# Shaping a minibinder for a DUF3140 protein

The target is a DUF3140 domain-containing protein from Micromonosporaceae.

Target sequence: MARTTTEVDVLWQEFHTMVNMTSAQLRDWLAANPTVRGQEAPGVAREEPEGDLESMGWRVVSILGKRKTDLTTDDKQLMELVIGILQDRLANRPQAGQPADDDWRREVMLLGHDPLRAS

Starting binder: DDEEIEEIEEAIEQVKQEIEELKRRFIRAAIKLEEAARQGPGSPSYNRARYEYNKARRKFRRALLILKFLLKKKKKLQ

Here is the predicted structure of the unmutated complex.
């Protein structure tokens, strides 16, 4: 029990280190920046095993509004996935000014990471 | 109480053992990433090695944080 409770505390802290937007900020951003349907899929085909980033972003909005004690097993699994995706994207940012950098910025924003708030 | 402290101490010993294995995996993944870098960014072998490196790093750092939190919990109960 002590270890399980501690693992949740650590997961929560890691999640909020990576996800630096509030629930309201992410919700407002997602509503203002919907995916353009059917015309332009992201060029990064391999990210799809981790699911639709936009739908994951809406689930992040839900998680950010919860108390730590109310997290479900599914919530924790999503938090793990989001942390992993964000760590990978942040370590591998495309060169500024490239179209891929625009895609990169959208991808991290979809999951609640605003690169202008982090160094 | 005494039961809670004993549970925390058991968890500390478990995670210390896991940290040693996670450290070895992290170092091994870092070496493999360096080797794969010779094939250039974007290659399949580099992308795979990068994924494994990030995963191993995250697991190792998380275990260190778990140990830190367990030690803080033990101190508060003493």
């Amino acid at each position: 029990m002590a270890r399980t409770t501690t693992e949740v505390d650590v997961l929560w802290q890691e999640f909020h280190t990576m996800v630096n937007m509030t629930s309201a900020q992410l919700r407002d951003w997602l509503a203002a920046n919907p995916t353009v349907r059917g015309q332009e899929a992201p060029g990064v085909a391999r990210e799809e095993p981790e699911g639709d980033l936009e739908s994951m972003g809406w689930r992040v909005v839900s998680i950010l509004g919860k108390r730590k004690t109310d997290l479900t097993t599914d919530d924790k699994q999503l938090m793990e996935l989001v942390i992993g995706i964000l760590q990978d994207r942040l370590a591998n940012r495309p060169q500024a000014g490239q179209p891929a950098d625009d895609d990169w910025r959208r991808e991290v924003m979809l999951l609640g990471h605003d690169p202008l708030r982090a160094s | 109480d005494d039961e809670e402290i004993e549970e925390i101490e058991e968890a500390i010993e478990q995670v210390k053992q896991e940290i040693e294995e996670l450290k070895r995996r992290f170092i091994r993944a870092a070496i493999k990433l360096e080797e794969a870098a010779r094939q250039g960014p974007g290659s399949p072998s580099y992308n795979r090695a990068r994924y494994e490196y990030n995963k191993a790093r995250r697991k190792f750092r998380r275990a260190l944080l778990i140990l830190k939190f367990l030690l803080k919990k033990k101190k508060k109960l003493q």

All structures and binding outcomes here are computer predictions, not measurements.

## E18K

How does E18K, in the binder's first helix, look for binding? Poor: predicted binding deteriorates. Glu18 forms a salt bridge with the target's Arg3, whereas the lysine variant cannot be placed reliably. Facing one positive charge with another probably causes repulsion.

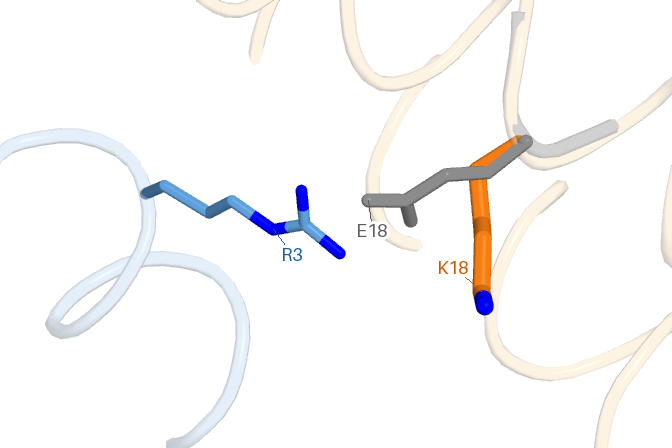
E18K is overlaid on the earlier pose near Arg3, with the old side chain gray, the new one orange and target residues blue. These views use one predicted model apiece and draw its polar contacts as dashes; the text goes by what most predictions agree on, which may be fewer bonds.

## N47K and F69L

Where should N47K with F69L, both in the second helix, rank against the current lead? Far above it in predicted binding, so both carry forward. Neither Asn47 nor Lys47 makes a steady contact. Phe69 lies against the target's Thr6, Asp9, Val10 and Gln13, while Leu69 keeps only Thr6.

Elsewhere, binder Tyr51 gains target Gly84 and binder Arg58 gains target Ile83 and Gln87, though some other packing is lost. The smaller leucine may let the helix settle differently, but neither replacement can be credited alone.

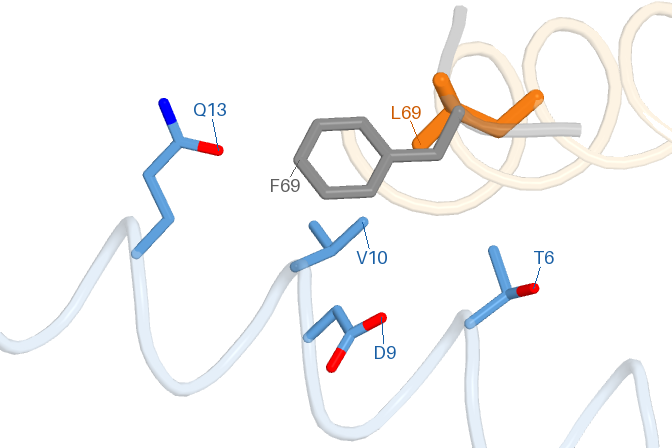
F69L is shown with target Thr6, Asp9, Val10 and Gln13.

## E18D and R58H

Does pairing E18D with R58H, in the second helix, make binding tighter or looser? Looser, the prediction says. Asp18 keeps the salt bridge to target Arg3. His58 retains arginine's packing on target Ile83 and hydrogen bond to Gln87, and adds Glu14. However, binder Arg50 loses its hydrogen bond to target Asn92 and approaches the like-charged Arg89, which may offset the gains.

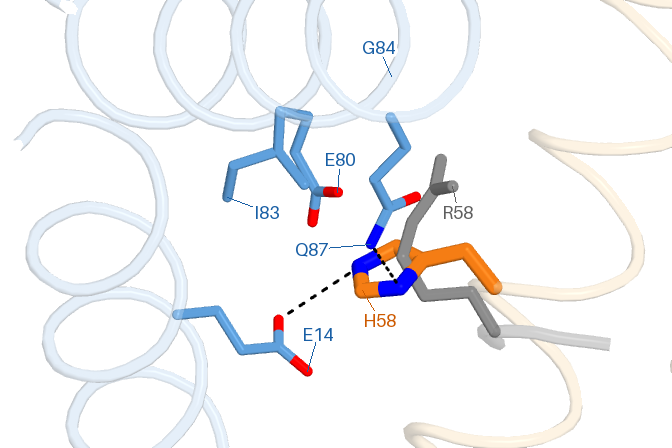
R58H is shown with target Glu14, Ile83 and Gln87.

## A11Y

How would you rate A11Y, in the first helix? Very harmful, by prediction. Ala11 rests against target Arg3, and with tyrosine no dependable binding arrangement emerges. The ring is probably too bulky for this spot.

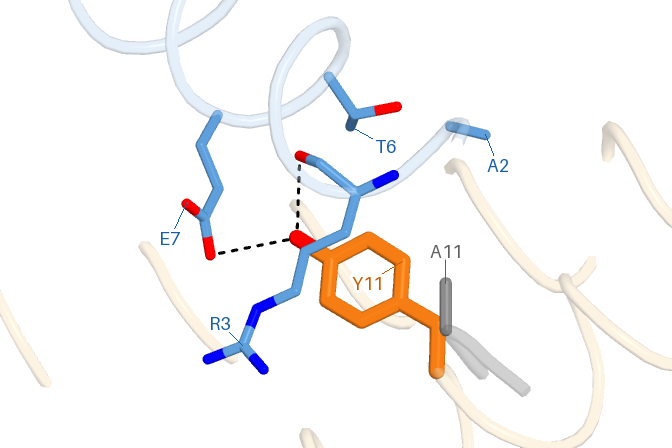
A11Y is shown with target Ala2, Arg3, Thr6 and Glu7.

## R62E

What are the prospects for R62E, in the second helix? Very poor: modelled binding falls sharply. Arg62 touches target Val10 and forms salt bridges with Glu14 and Glu80. Glutamate leaves the complex poorly defined, plausibly because it brings negative charge between two acids.

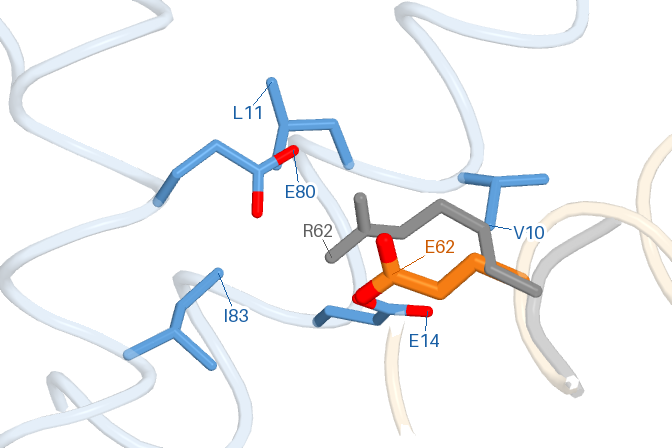
R62E is overlaid on the earlier pose near target Val10, Glu14 and Glu80.

## R58Q and L65Y

Where does R58Q with L65Y, both in the second helix, stand against the current lead? Far below it in predicted binding. Arg58's contacts with target Ile83 and Gln87, and Leu65's with Val10, give way to an uncertain complex. Lost charge and reach at 58, or added bulk at 65, could be responsible.

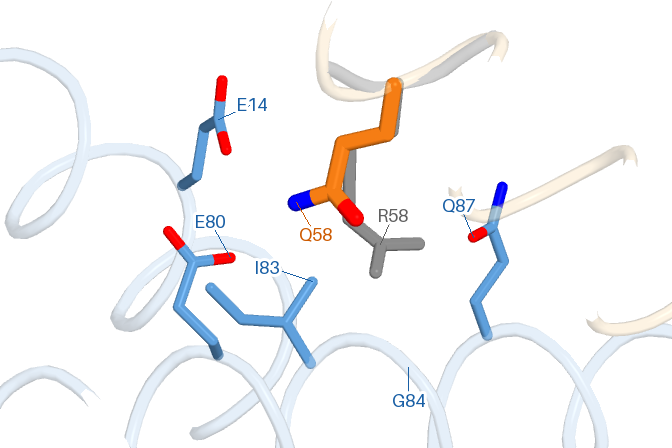
R58Q is overlaid on the earlier pose near target Ile83 and Gln87.

## A11D

Is A11D expected to tighten or loosen binding? To tighten it, and this variant becomes the current lead. Asp11 preserves alanine's packing on target Arg3 and adds a hydrogen bond to its backbone. Binder Gln14 and Leu70 also engage Arg3, and Ile8 meets target Ala2. Unlike tyrosine, a short hydrogen-bond acceptor seems to suit the exposed backbone at the start of the target's helix.

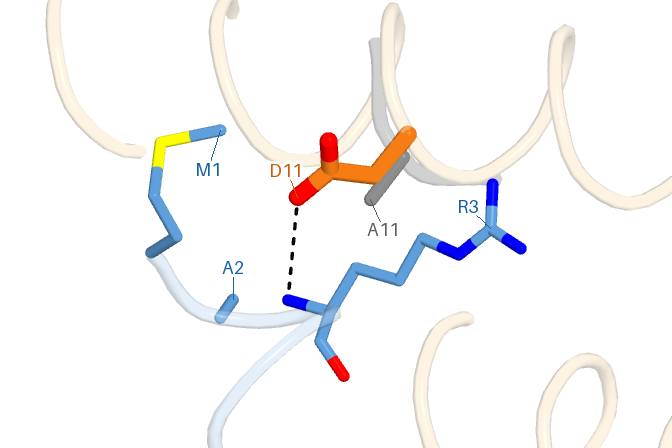
A11D is shown with target Met1, Ala2 and Arg3.

## R58K

How does R58K rate as a modification? Very harmful to predicted binding. Arginine's contacts with target Ile83 and Gln87 have no reliable counterpart, as the variant's placement is uncertain. Lysine keeps the charge, so arginine's reach and flat, hydrogen-bonding tip probably matter too.

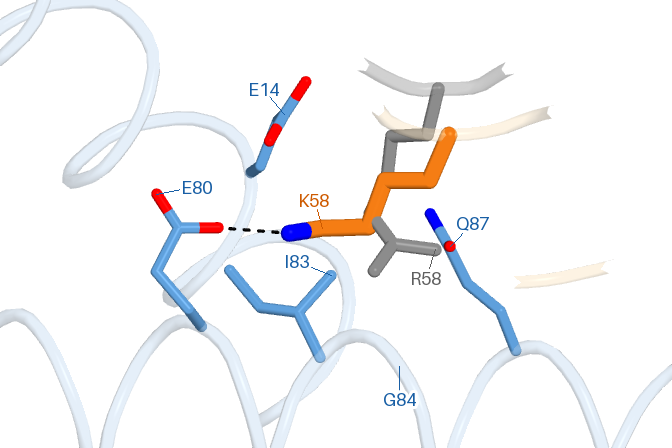
R58K is shown with target Glu14, Glu80, Ile83 and Gln87.

## D11P and R58P

How do D11P and R58P look together? Very poor, with a steep predicted decline. Asp11's hydrogen bond to target Arg3 and Arg58's to Gln87 are beyond proline, and no trustworthy complex appears. Proline also lacks a backbone NH, so both helices may be disturbed.

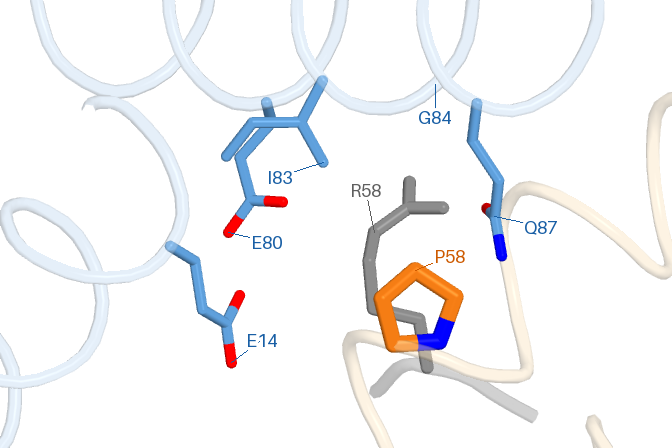
R58P is overlaid on the earlier pose near target Ile83 and Gln87.

## E18G and N54T

How should E18G with N54T, in the second helix, be ranked? Below the current lead in modelled binding. Gly18 gives up the salt bridge to target Arg3. Thr54 packs against target Gln87, which asparagine only grazes, and binder Arg58 gains a salt bridge to target Glu80. These gains apparently fail to cover the loss.

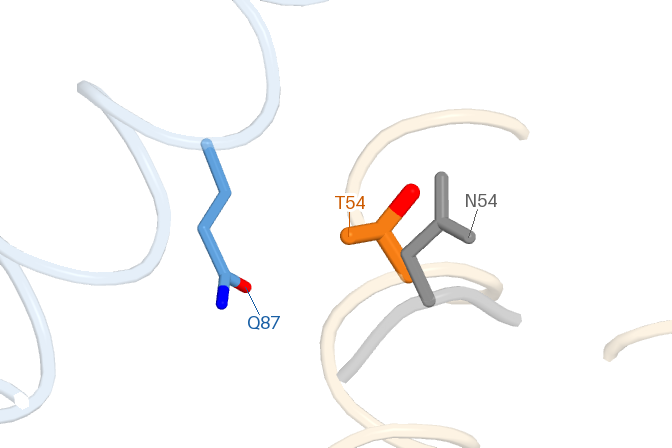
N54T is shown with target Gln87.

## N54L and R58H

Would N54L with R58H bind more tightly or more loosely? Much more loosely, according to the prediction. Asn54 only brushes target Gln87, while Arg58 hydrogen-bonds to it and touches Ile83; the variant finds no convincing fit. Histidine has now featured in two setbacks, but never alone, so blame remains uncertain.

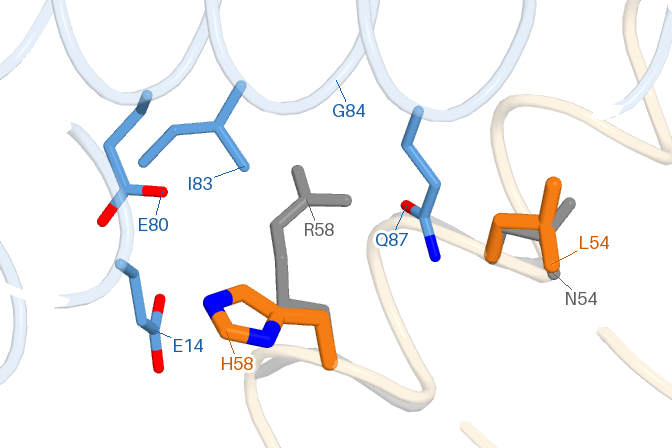
R58H and N54L are overlaid on the earlier pose near target Ile83, Gly84 and Gln87.

## E18A

What rating does E18A earn? Very harmful to computed binding. Alanine scarcely reaches target Arg3, so the salt bridge goes, and binder Ile8 loses target Ala2. This step isolates the glutamate and suggests that it anchors the first helix. The contacts do not explain why the glycine-containing pair suffers less.

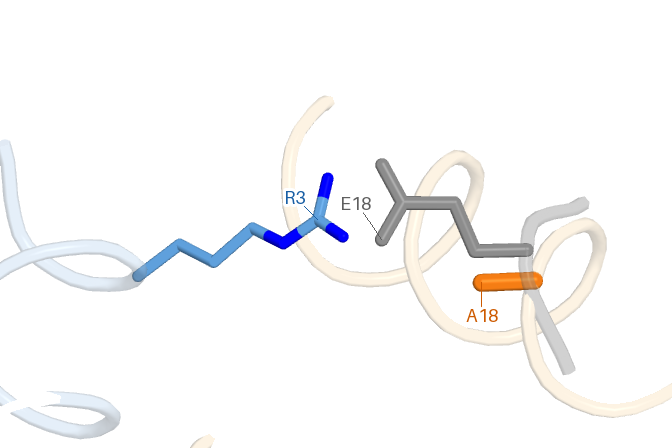
E18A is shown with target Arg3.

## L69Q

How does L69Q look for binding? Very poor: the predicted drop is large. Glutamine touches target Thr6 just as leucine does, and binder Ile66 gains target Val10. But binder Tyr51 loses target Gly84, and Leu70 loses Arg3. A polar amide may seat the helix less well than leucine's nonpolar branch.

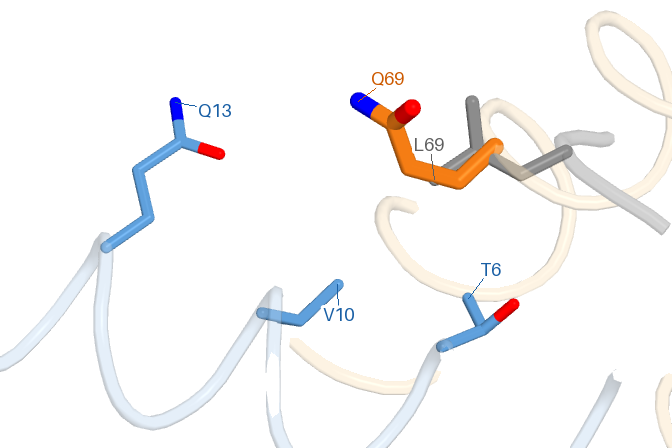
L69Q is shown with target Thr6, Val10 and Gln13.

## V15T and N54R

Where does N54R with V15T, in the first helix, rank? Far below the current lead in predicted binding. Thr15 trades valine's packing on target Arg3 for a hydrogen bond. Arg54 swaps a glancing contact with target Gln87 for a salt bridge with Asp88, while binder Ile8 loses target Ala2. These changes do not readily explain so large a fall; extra polar contacts are no guarantee.

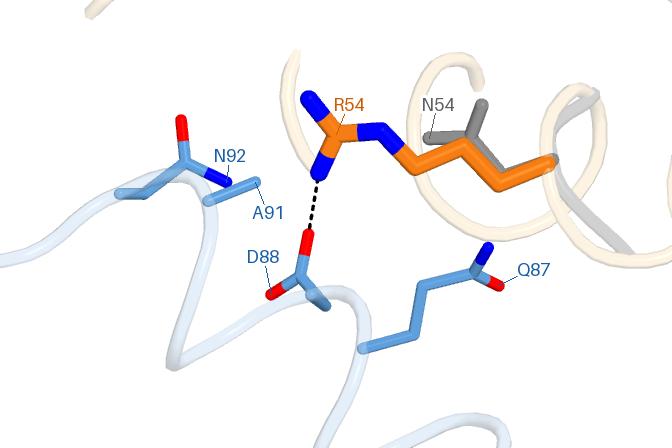
N54R is shown with target Gln87 and Asp88.

## V15I and R58L

Do V15I and R58L strengthen or weaken binding? They are predicted to weaken it greatly. Ile15 makes less contact with target Arg3 than valine does. Leu58 keeps target Ile83 but cannot hydrogen-bond to Gln87. Although binder Asn54 gains a hydrogen bond to target Asp88, binder Tyr51 loses Gly84 and Arg62 loses Glu80. Nonpolar contact alone seems insufficient at 58, though V15I may contribute.

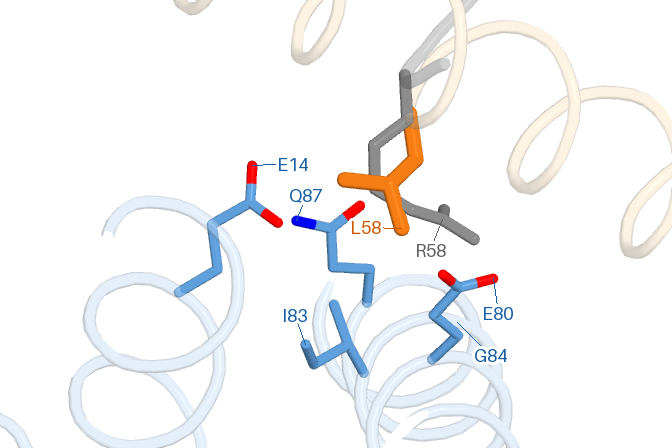
R58L is shown with target Glu80, Ile83 and Gln87.

## R50T

How would you judge R50T, in the second helix? Harmful to predicted binding. Arg50 forms a salt bridge with target Asp88 and a hydrogen bond with Asn92. Threonine holds neither, presumably being too short and uncharged.

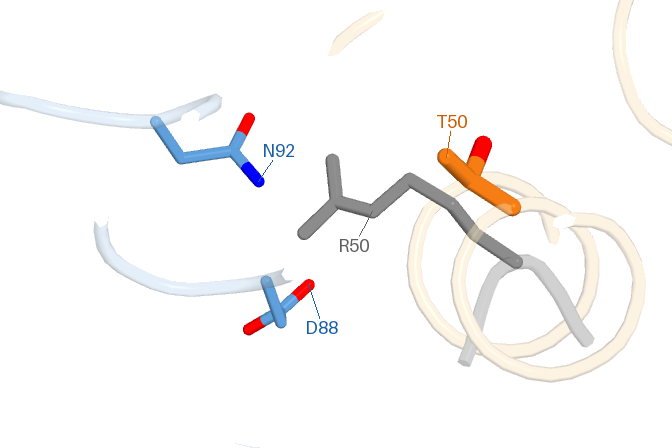
R50T is shown with target Asp88 and Asn92.

## Y51T

What is the outlook for Y51T, also in the second helix? Very poor: modelled binding deteriorates sharply. Tyr51 lies on target Gly84, whereas threonine makes no lasting contact. Glycine leaves an open patch on a helix, which probably takes a large side chain to cover.

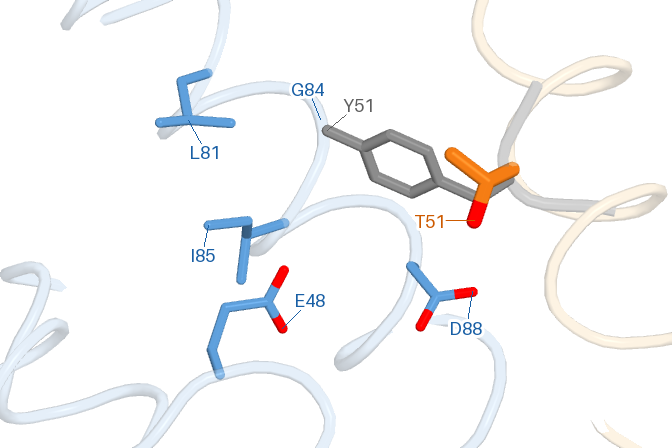
Y51T is shown with target Leu81, Gly84 and Ile85.

## Y51F

How should Y51F rank against the current lead? Above it in predicted binding, so it is kept. Phenylalanine maintains the contact with target Gly84 and adds Ile85. Keeping the ring while shedding the hydroxyl likely suits this nonpolar patch.

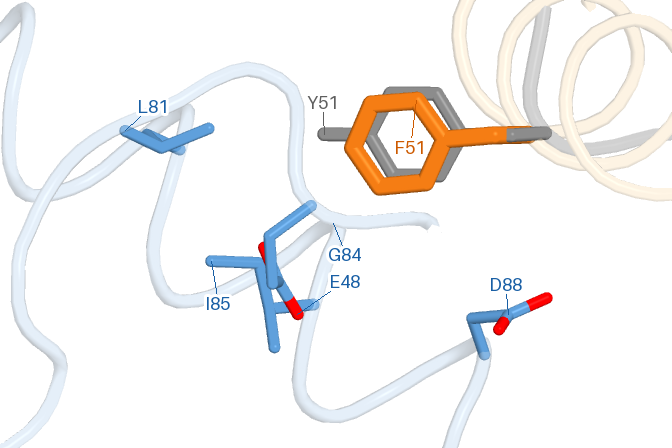
Y51F is shown with target Leu81, Gly84 and Ile85.

## What this target wants

The best design carries A11D, N47K, Y51F and F69L. It is predicted to bind far better than the starting binder, with a confidently modelled interface.

Final binder: DDEEIEEIEEDIEQVKQEIEELKRRFIRAAIKLEEAARQGPGSPSYKRARFEYNKARRKFRRALLILKLLLKKKKKLQ

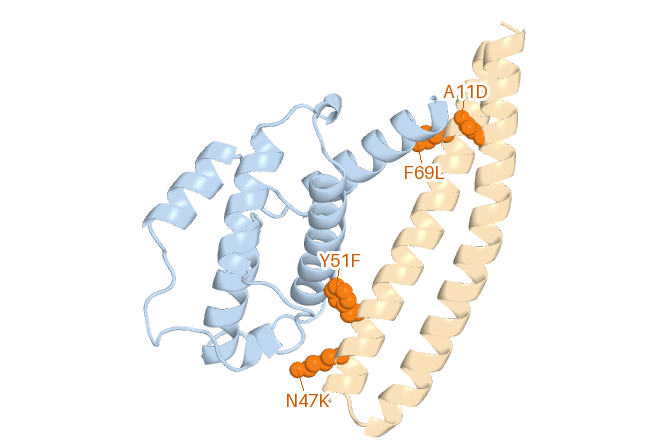
The final complex shows the target in pale blue, the binder in pale orange and the changed side chains as orange spheres.

On the binder's first helix, the predictions favor surrounding target Arg3, with Asp11 at its backbone, Glu18 at its charge, and Gln14 and Val15 alongside.

On the second helix, they favor arginines: Arg50 for target Asp88 and Asn92, Arg58 for Ile83 and Gln87, and Arg62 for Glu14 and Glu80. Nonpolar side chains complete the interface, with Phe51 over target Gly84 and Ile85, Leu65 on Val10 and Leu69 on Thr6. Lys47 touches target Glu47 in the final model, but its contribution is never isolated.

The predictions argue against reversing the charge at 18 or 62, a bulky ring at 11, a small residue at 50 or 51, a polar amide at 69, and prolines within the helices. Every variant that gives up Arg58 fares worse, even with lysine in its place.